The target was a CBS domain-containing protein from Bacillota, or possibly one domain of it.

Target sequence: MNIAFFLLPKKDVIHLNINSTMRQALERMKYHRYTSVPIIDDDGKYVGVLTEGDLLWKMKNSPELTFMNTQKIPLKDIERHSFNIPVNVDAQMEDLFSYATEQNFVSVVDDNGIFIGIVRRSEIIKYCLNLLNSSHYFPTPKMKDRNSERSLSLT

Starting nanobody (VHH), numbered sequentially along the chain: QVQLVESGGGLVQAGGSLRLSCAASGFTVSDNNQGWYRQAPGKEREFVAAILGGSGGAYYADSVKGRFTISRDNAKNTVYLQMNSLKPEDTAVYYCAVKIIIRGPNPTQQIYWGQGTQVTVSS

Folding the sequences together gives this model.
Amino acid sequence: MNIAFFLLPKKDVIHLNINSTMRQALERMKYHRYTSVPIIDDDGKYVGVLTEGDLLWKMKNSPELTFMNTQKIPLKDIERHSFNIPVNVDAQMEDLFSYATEQNFVSVVDDNGIFIGIVRRSEIIKYCLNLLNSSHYFPTPKMKDRNSERSLSLT
Amino acid sequence: QVQLVESGGGLVQAGGSLRLSCAASGFTVSDNNQGWYRQAPGKEREFVAAILGGSGGAYYADSVKGRFTISRDNAKNTVYLQMNSLKPEDTAVYYCAVKIIIRGPNPTQQIYWGQGTQVTVSS
């Protein structure tokens, strides 16, 4: 099934611009429990992912760096140790199953590399659970109109 | 509160055209993702097309690319599927769907489905 419908659009995703500072990154990440966030450039192209580990290692490896002077550190100067390879929006949800074992989300780009949103691990898992409840894997005695069982959050 | 009402289905000859409509209430179509899905007798429900909230980017299944166009009218809060060059294999019940974002510190998404409209393409 195409991933476009399952996308959390860019406007609803916390992300960073590559031209921001370490302080701006710290402020955005502290309120959202994100261990990692997407980075884009000024043209909206996907650059990569910044993690809390990247920030921690920058602090550890920089003797003069304190939390009081992080505004002086460009995000570009922070070495990134995790790689979050994006998928094209033409991908299928099934193509994301292996990503869900390694990553909290999958970054999605268009044909021009423009960041358009993410698919969260939770959406990939919900999709897998719906497949498992089909007659192909785990046949269940279900009625055609049992929508409340299939969508616990839908009314 | 959330409602999706499909219309525009019917019987059409192969090579013909139909336009499906999905009138939405309880949410804004430009803020959420909408899609069209279809289910033929004895088959699984399959993706046809999606339109993204915000950007309005449109995406299609390979079987319908170049023949079908998804669009929206924000003033009418309605999503459309223009189906051209119809084939007998396009015969199915067509469902409109929306993914609504539930905002919070860890946002989630909810799917709502319409009741479907029958499209029958005669050879």
């Amino acid at each position: 099934m195409n991933i476009a419908f399952f996308l959390l659009p860019k406007k609803d995703v916390i992300h960073l611009n590559i031209n921001s500072t370490m302080r701006q990154a710290l402020e955005r990440m502290k309120y959202h429990r994100y261990t990692s966030v997407p980075i884009i450039d000024d043209d909206g192209k996907y650059v990569g992912v910044l993690t809390e580990g990247d920030l921690l290692w920058k602090m550890k490896n920089s003797p003069e760096l304190t939390f009081m002077n992080t505004q002086k550190i460009p995000l570009k100067d922070i070495e990134r140790h995790s790689f979050n390879i994006p998928v094209n929006v033409d991908a299928q949800m099934e193509d994301l199953f292996s990503y869900a074992t390694e990553q909290n989300f999958v970054s999605v780009v268009d044909d021009n590399g423009i960041f358009i949103g993410i698919v969260r691990r939770s959406e990939i898992i919900k999709y897998c659970l719906n497949l498992l409840n089909s007659s192909h894997y785990f046949p269940t005695p279900k009625m055609k109109d049992r929508n409340s069982e299939r969508s616990l959050s839908l009314t | 509160q959330v409602q999706l009402v499909e219309s525009g289905g019917g019987l059409v000859q192969a090579g013909g055209s139909l336009r499906l409509s999905c009138a939405a209430s309880g949410f804004t179509v430009s803020d959420n993702n909408q899609g069209w899905y279809r289910q033929a007798p004895g088959k699984e429900r399959e993706f046809v097309a999606a339109i993204l909230g915000g950007s309005g980017g449109a995406y299609y299944a390979d079987s319908v690319k170049g023949r079908f166009t998804i669009s929206r009218d924000n003033a009418k809060n309605t999503v459309y599927l223009q189906m051209n060059s119809l084939k007998p294999e396009d015969t199915a019940v067509y469902y409109c769907a929306v993914k609504i974002i539930i905002r919070g510190p860890n946002p989630t998404q909810q799917i709502y489905w319409g009741q479907g409209t029958q499209v029958t393409v005669s050879s």

All structures and binding outcomes described here were computational predictions from a model, not experimental measurements.

The first round combined two substitutions in the binder's CDR3, Lys99 to Asn and Asn106 to Pro, and the variant scored above the starting design. Lys99 had packed against the target's Phe5 and Phe6 and formed a salt bridge with its Glu123. The shorter, neutral Asn99 stayed against Phe5 and hydrogen-bonded to its backbone, while the binder's Ile111 picked up the contact with Phe6. Pro106 rested on the target's Arg120, which Asn106 had only grazed. This round alone could not apportion the credit, and both substitutions entered the template, the best design so far and the basis for the next variant.

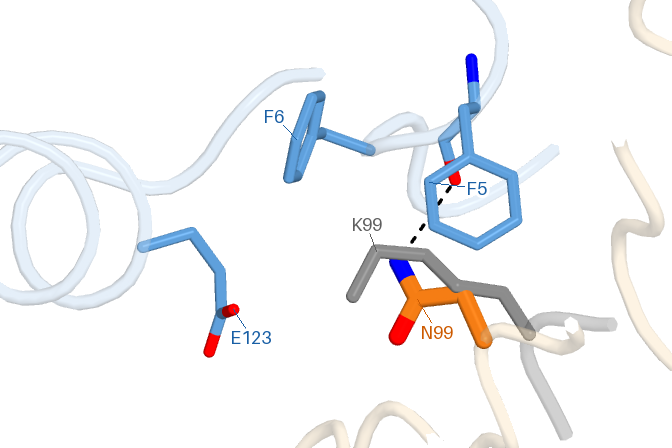
Lys99 to Asn beside the target's Phe5, Phe6 and Glu123, with the old side chain in gray, the new one in orange and target residues in blue. Each close-up shows one of several predicted models, with close polar atoms joined by dashes; the text goes by what most predictions agree on, which may be fewer bonds.

Ala50 to Leu and Gly53 to Ser, both in CDR2, were together disfavored by the calculation. Leu50 kept alanine's contact with the target's Phe5 and also reached Ala4, while Ser53 remained at the fringe, near the target's Pro9. The nanobody shifted, and its Asp31 gained a salt bridge to the target's Lys11. Added contacts thus did not guarantee a better predicted fit, and the template was kept.

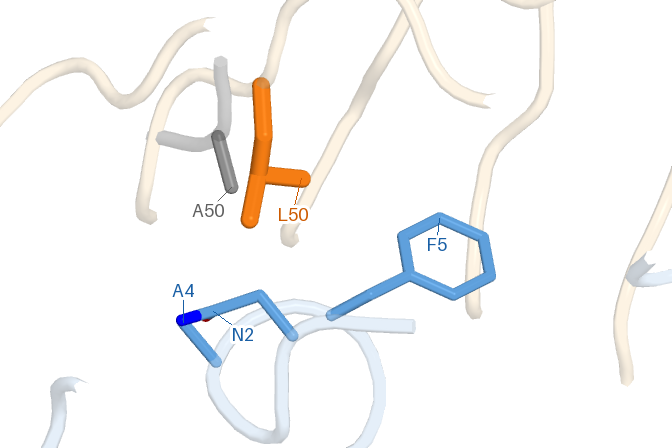
Ala50 to Leu, with the target's Asn2, Ala4 and Phe5.

The third round paired Ala50 to Leu with Ile101 to Thr in CDR3, and the variant scored far below the template. Leu50 again lay against the target's Ala4 and Phe5. Ile101 had covered the target's Leu8, Pro9 and Asp12, but the smaller, more polar threonine reached only Leu8. The binder's Tyr59 also left Ala4, and its Gln109 lost a hydrogen bond to the target's Phe6 backbone. Either substitution could have been responsible, and neither was retained.

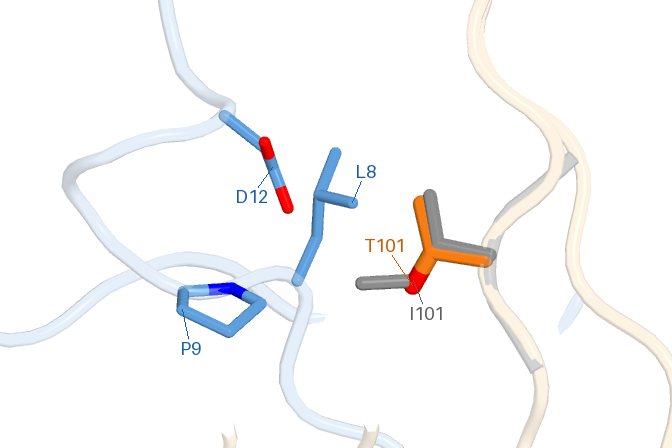
Ile101 to Thr, with the target's Leu8, Pro9 and Asp12.

On its own, Ala50 to Phe was predicted to destabilize the complex greatly. The new ring met the target's Ala4 rather than Phe5, the pose moved, and Asn33 in the binder's CDR1 lost its hydrogen bond to the Phe5 backbone. Position 50 probably had too little room for a large side chain, which would also fit the results with leucine.

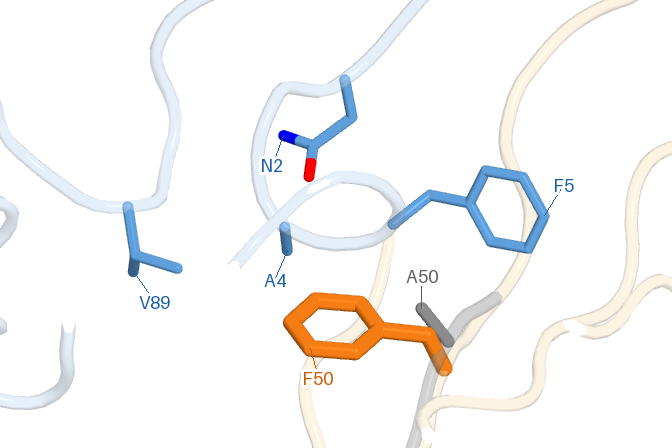
Ala50 to Phe, with the target's Asn2, Ala4, Phe5 and Val89.

With Asn33 to Trp and, in CDR3, Pro107 to Phe, the nanobody was far less likely to bind, by the model. No reliable arrangement of the complex emerged, so only the former contacts could be examined. Asn33 had hydrogen-bonded to the backbone of the target's Phe5 and Leu7, and Pro107 had lain on the target's Leu8 with a backbone hydrogen bond to Arg120. Bulky rings may have disrupted either site.

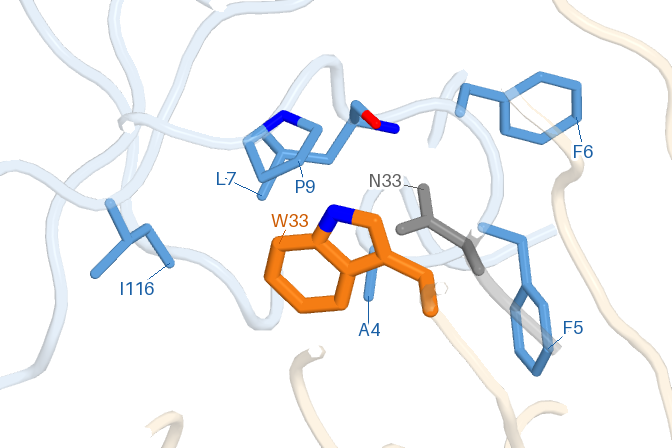
Asn33 to Trp, with the target's Ala4, Phe5, Phe6, Leu7, Pro9 and Ile116.

In the sixth round, Gln109 to Arg in CDR3 was strongly disfavored by the calculation, which could not place the nanobody with confidence. Gln109 had hydrogen-bonded to the backbone of the target's Phe6 and Leu7, packed against Glu123 and bonded through its own backbone to Lys126. Arginine might seem a natural partner for Glu123, but it is longer and lacks the amide's ability to both donate and accept hydrogen bonds. Its charge may also have been unwelcome near Lys126.

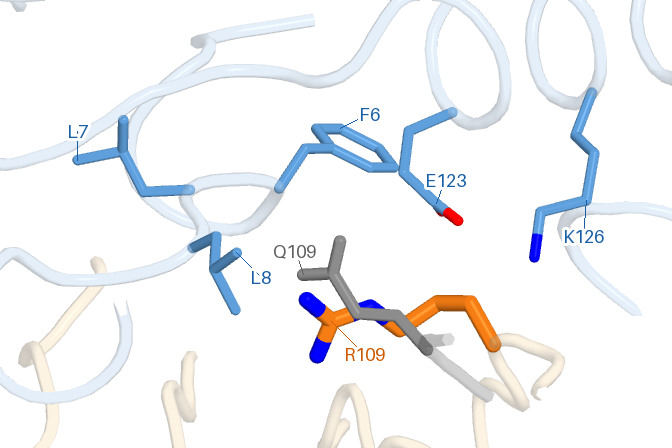
Gln109 to Arg, laid onto the template's pose, with the target's Phe6, Leu7, Leu8, Glu123 and Lys126.

Ile101 to Val was predicted to stabilize the complex. Valine, one carbon smaller but still branched and nonpolar, held on to the target's Leu8 and Asp12 and gave up Pro9. The binder's Gln109 now packed on Leu8, though it lost its hydrogen bond to the target's Phe6 backbone. The trimmed side chain may have let CDR3 settle more comfortably around Leu8. Val101 joined Asn99 and Pro106 in the template.

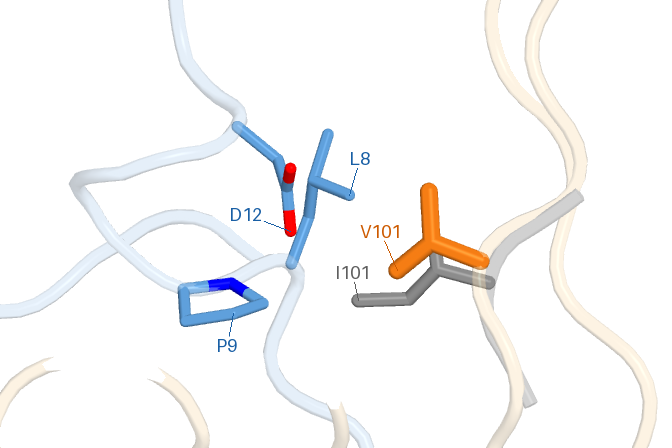
Ile101 to Val, with the target's Leu8, Pro9 and Asp12.

Gln34 to Met, in the binder's CDR1, scored about level with the template. Both residues had only marginal contact with the target's Phe5, which probably explained why the change in polarity mattered little. The binder's Ala50 lost a contact it had with the target's Ala4, at no evident cost, and the template was left unchanged.

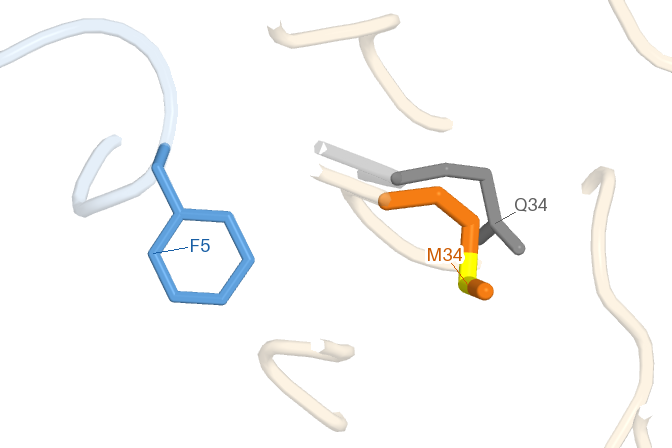
Gln34 to Met, with the target's Phe5.

The ninth round, Asn99 to Lys, restored the original residue and was disfavored by the calculation. Lysine recovered its salt bridge with the target's Glu123 and its contact with Phe6, but the hydrogen bond to the Phe5 backbone disappeared. The binder's Asn33 no longer packed on Phe5, nor its Ile111 on Phe6. This reversal isolated position 99 and showed that asparagine contributed in its own right. A short amide bonded to the backbone, leaving room for its neighbors to pack, appeared to be worth more than the ion pair, and Asn99 stayed.

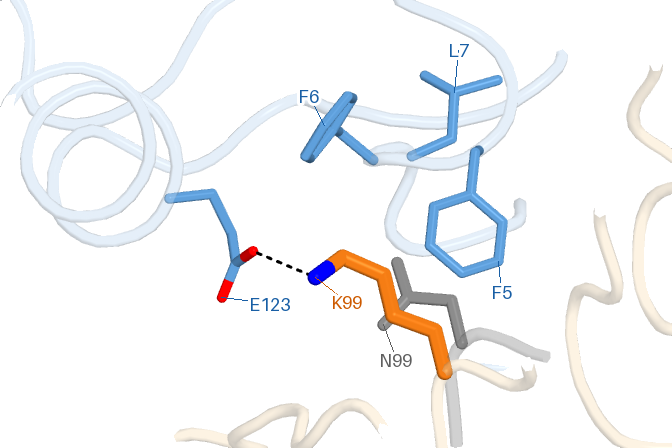
Asn99 to Lys, with the target's Phe5, Phe6, Leu7 and Glu123.

Ala50 to Ser made the nanobody less likely to bind, by the model. Alanine had touched both Ala4 and Phe5 of the target, whereas serine kept only Phe5. A hydroxyl is costly to bury against nonpolar groups unless it finds a partner. Taken with the leucine and phenylalanine variants, this suggested that position 50 needed to be both small and nonpolar.

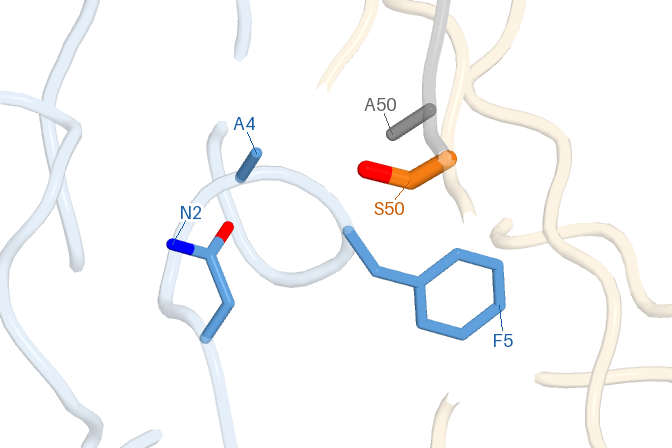
Ala50 to Ser, with the target's Asn2, Ala4 and Phe5.

Next came Ala97 to Met with Val101 to Thr, a CDR3 pair that scored far below the template and gave no dependable pose. Ala97 had sat against the target's Phe5, where methionine may have been too long. Threonine resembles valine in shape but would bring a hydroxyl to the contact with the target's Leu8 and Asp12. Both variants containing Thr101 had fared poorly, although each carried another substitution that could account for the result.

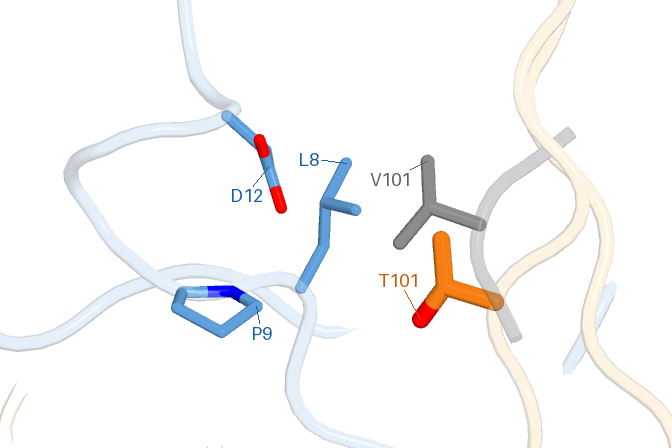
Val101 to Thr, with the target's Leu8, Pro9 and Asp12.

Gly54 to Tyr in CDR2, together with Thr108 to Gln in CDR3, was predicted to destabilize the complex markedly. Tyr54 packed on the target's Lys11, which glycine had scarcely reached, while position 108 still only brushed the target's Arg120. The binder's Asp31 lost its backbone hydrogen bond to Lys11, and its Asn33 bonded to the backbone of the target's Ala4 instead of Phe5. Ala4 also exchanged the binder's Ala50 for Leu52, and the binder's Phe47 reached the target's Met1. The new packing apparently did not repay the disturbed hydrogen bonds, and the pair was discarded.

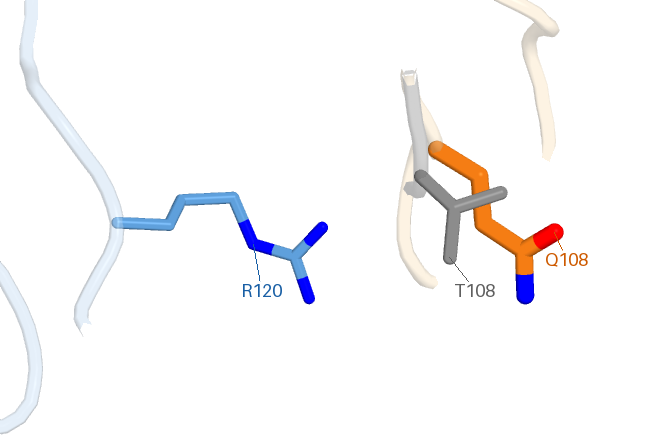
Thr108 to Gln, with the target's Arg120.

The thirteenth round introduced Gly35 to Arg in CDR1 and Leu52 to Ile in CDR2, leaving the nanobody much less likely to bind, by the model, and its position uncertain. Gly35 had lain at the edge of contact with the target's Phe5, perhaps with no space for a long, charged side chain. Leu52 had packed on the target's Leu7 and Ile116, a fit that isoleucine's different branching could also have upset.

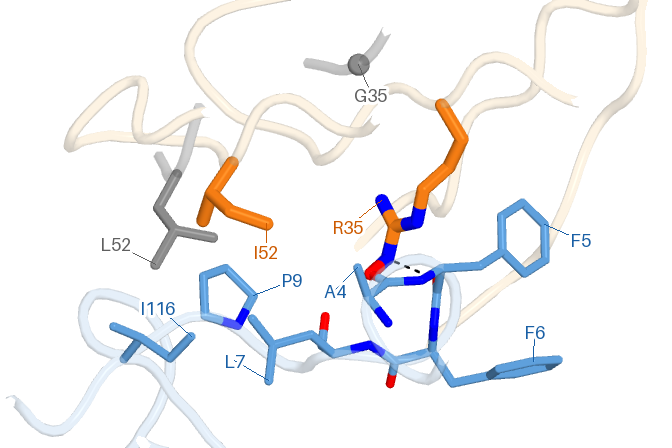
Leu52 to Ile and Gly35 to Arg, with the target's Ala4, Phe5, Phe6, Leu7, Pro9 and Ile116.

The combination of Gly35 to Phe and Pro107 to Tyr was heavily disfavored by the calculation, again without a credible pose. A ring at position 35 may have crowded the target's Phe5, and removing Pro107 may have loosened the loop that bonded through its backbone to the target's Arg120. Large residues at each position had now twice accompanied a steep decline, but neither position had been varied alone.

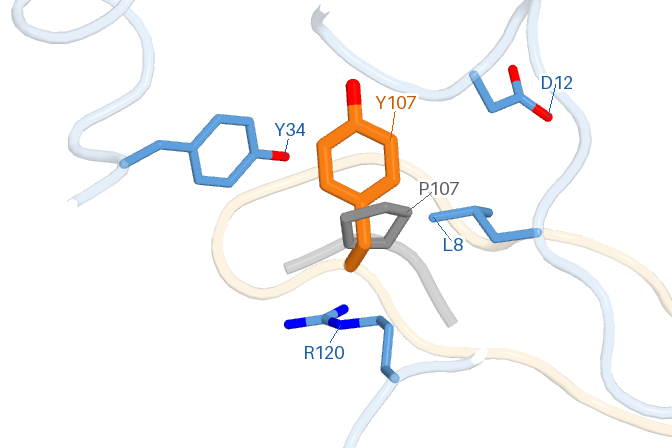
Pro107 to Tyr, with the target's Leu8, Asp12, Tyr34 and Arg120.

Ser30 to Ile, in CDR1, was predicted to leave the stability of the complex essentially unchanged. Either side chain was barely within reach of the target's Lys11, so the added hydrophobic surface probably had nothing to bury against. The template retained serine.

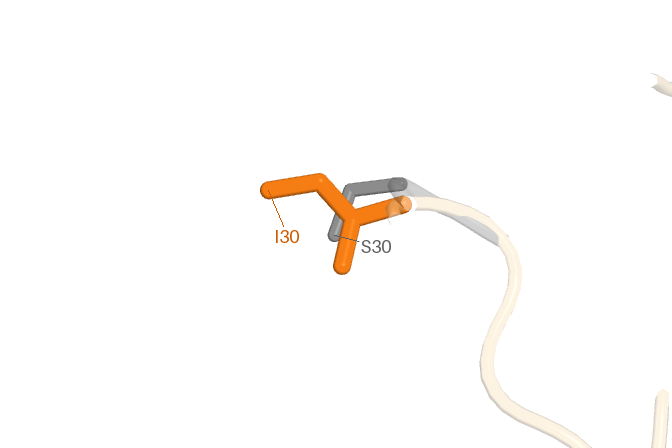
Ser30 to Ile, with no target residue close enough to be drawn.

Ala97 to Leu with Gln109 to Gly scored below the template. Leu97 still packed on the target's Phe5. Gly109 made backbone hydrogen bonds to the target's Glu123 and Lys126, but lacked glutamine's bonds to the Leu7 backbone and Arg120 and its packing on Leu8 and Glu123. As the pose shifted, the binder's Asn33, Tyr37 and Phe47 gained contacts with the target's Ala4, Asn2 and Phe5, respectively, while its Ala50 and Tyr59 left Ala4 and its Asp31 lost the bond to Lys11. Losing the glutamine side chain was a plausible cause, in line with the arginine result, though Leu97 may have contributed.

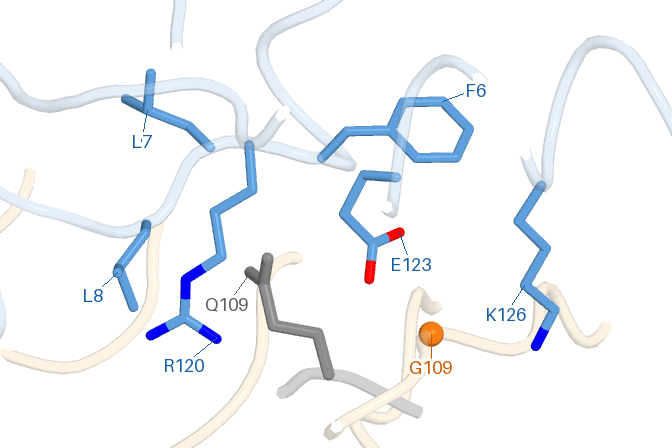
Gln109 to Gly, with the target's Phe6, Leu7, Leu8, Arg120, Glu123 and Lys126.

The best design overall was therefore the template from the seventh round, carrying Lys99 to Asn, Ile101 to Val and Asn106 to Pro. It scored far above the starting nanobody, and its interface was predicted with confidence.

Final sequence: QVQLVESGGGLVQAGGSLRLSCAASGFTVSDNNQGWYRQAPGKEREFVAAILGGSGGAYYADSVKGRFTISRDNAKNTVYLQMNSLKPEDTAVYYCAVNIVIRGPPPTQQIYWGQGTQVTVSS

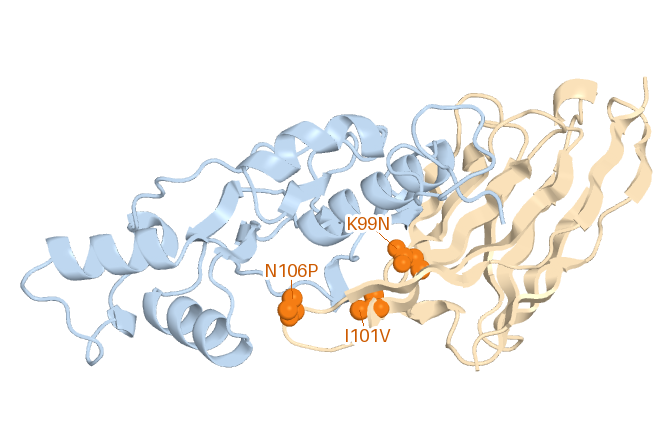
The final complex, with the target in pale blue, the binder in pale orange and side chains that differ from the start as orange spheres.

The predictions favored a binder that fitted closely around the target's N-terminal residues. The target's Phe5 was central, contacted by the binder's Asn33, Tyr37, Ala50, Ala97, Asn99 and Ile111. Amides suited the backbone of this segment, with Asn33, Asn99 and Gln109 supplying hydrogen bonds at Phe5 or Leu7, and Gln109 also engaging the target's Arg120, Glu123 and Lys126. Position 50 did best with small, nonpolar alanine, and position 101 with valine against the target's Leu8. The binder's Phe47, Leu52 and Tyr59 provided flanking packing, while Pro106 and Pro107 lay by the target's Arg120, although their separate contributions were not established.

The calculations argued against long, positively charged residues at binder positions 99 and 109, even with the target's Glu123 nearby, and against bulk or polarity at 50. With less certainty, because the substitutions came in pairs, they also discouraged large residues at 33, 35, 54, 97 and 107 and threonine at 101. Changes at the marginal positions 30 and 34 made little difference. Overall, compact side chains that preserved hydrogen bonds to the target's backbone were favored over added bulk or extra salt bridges.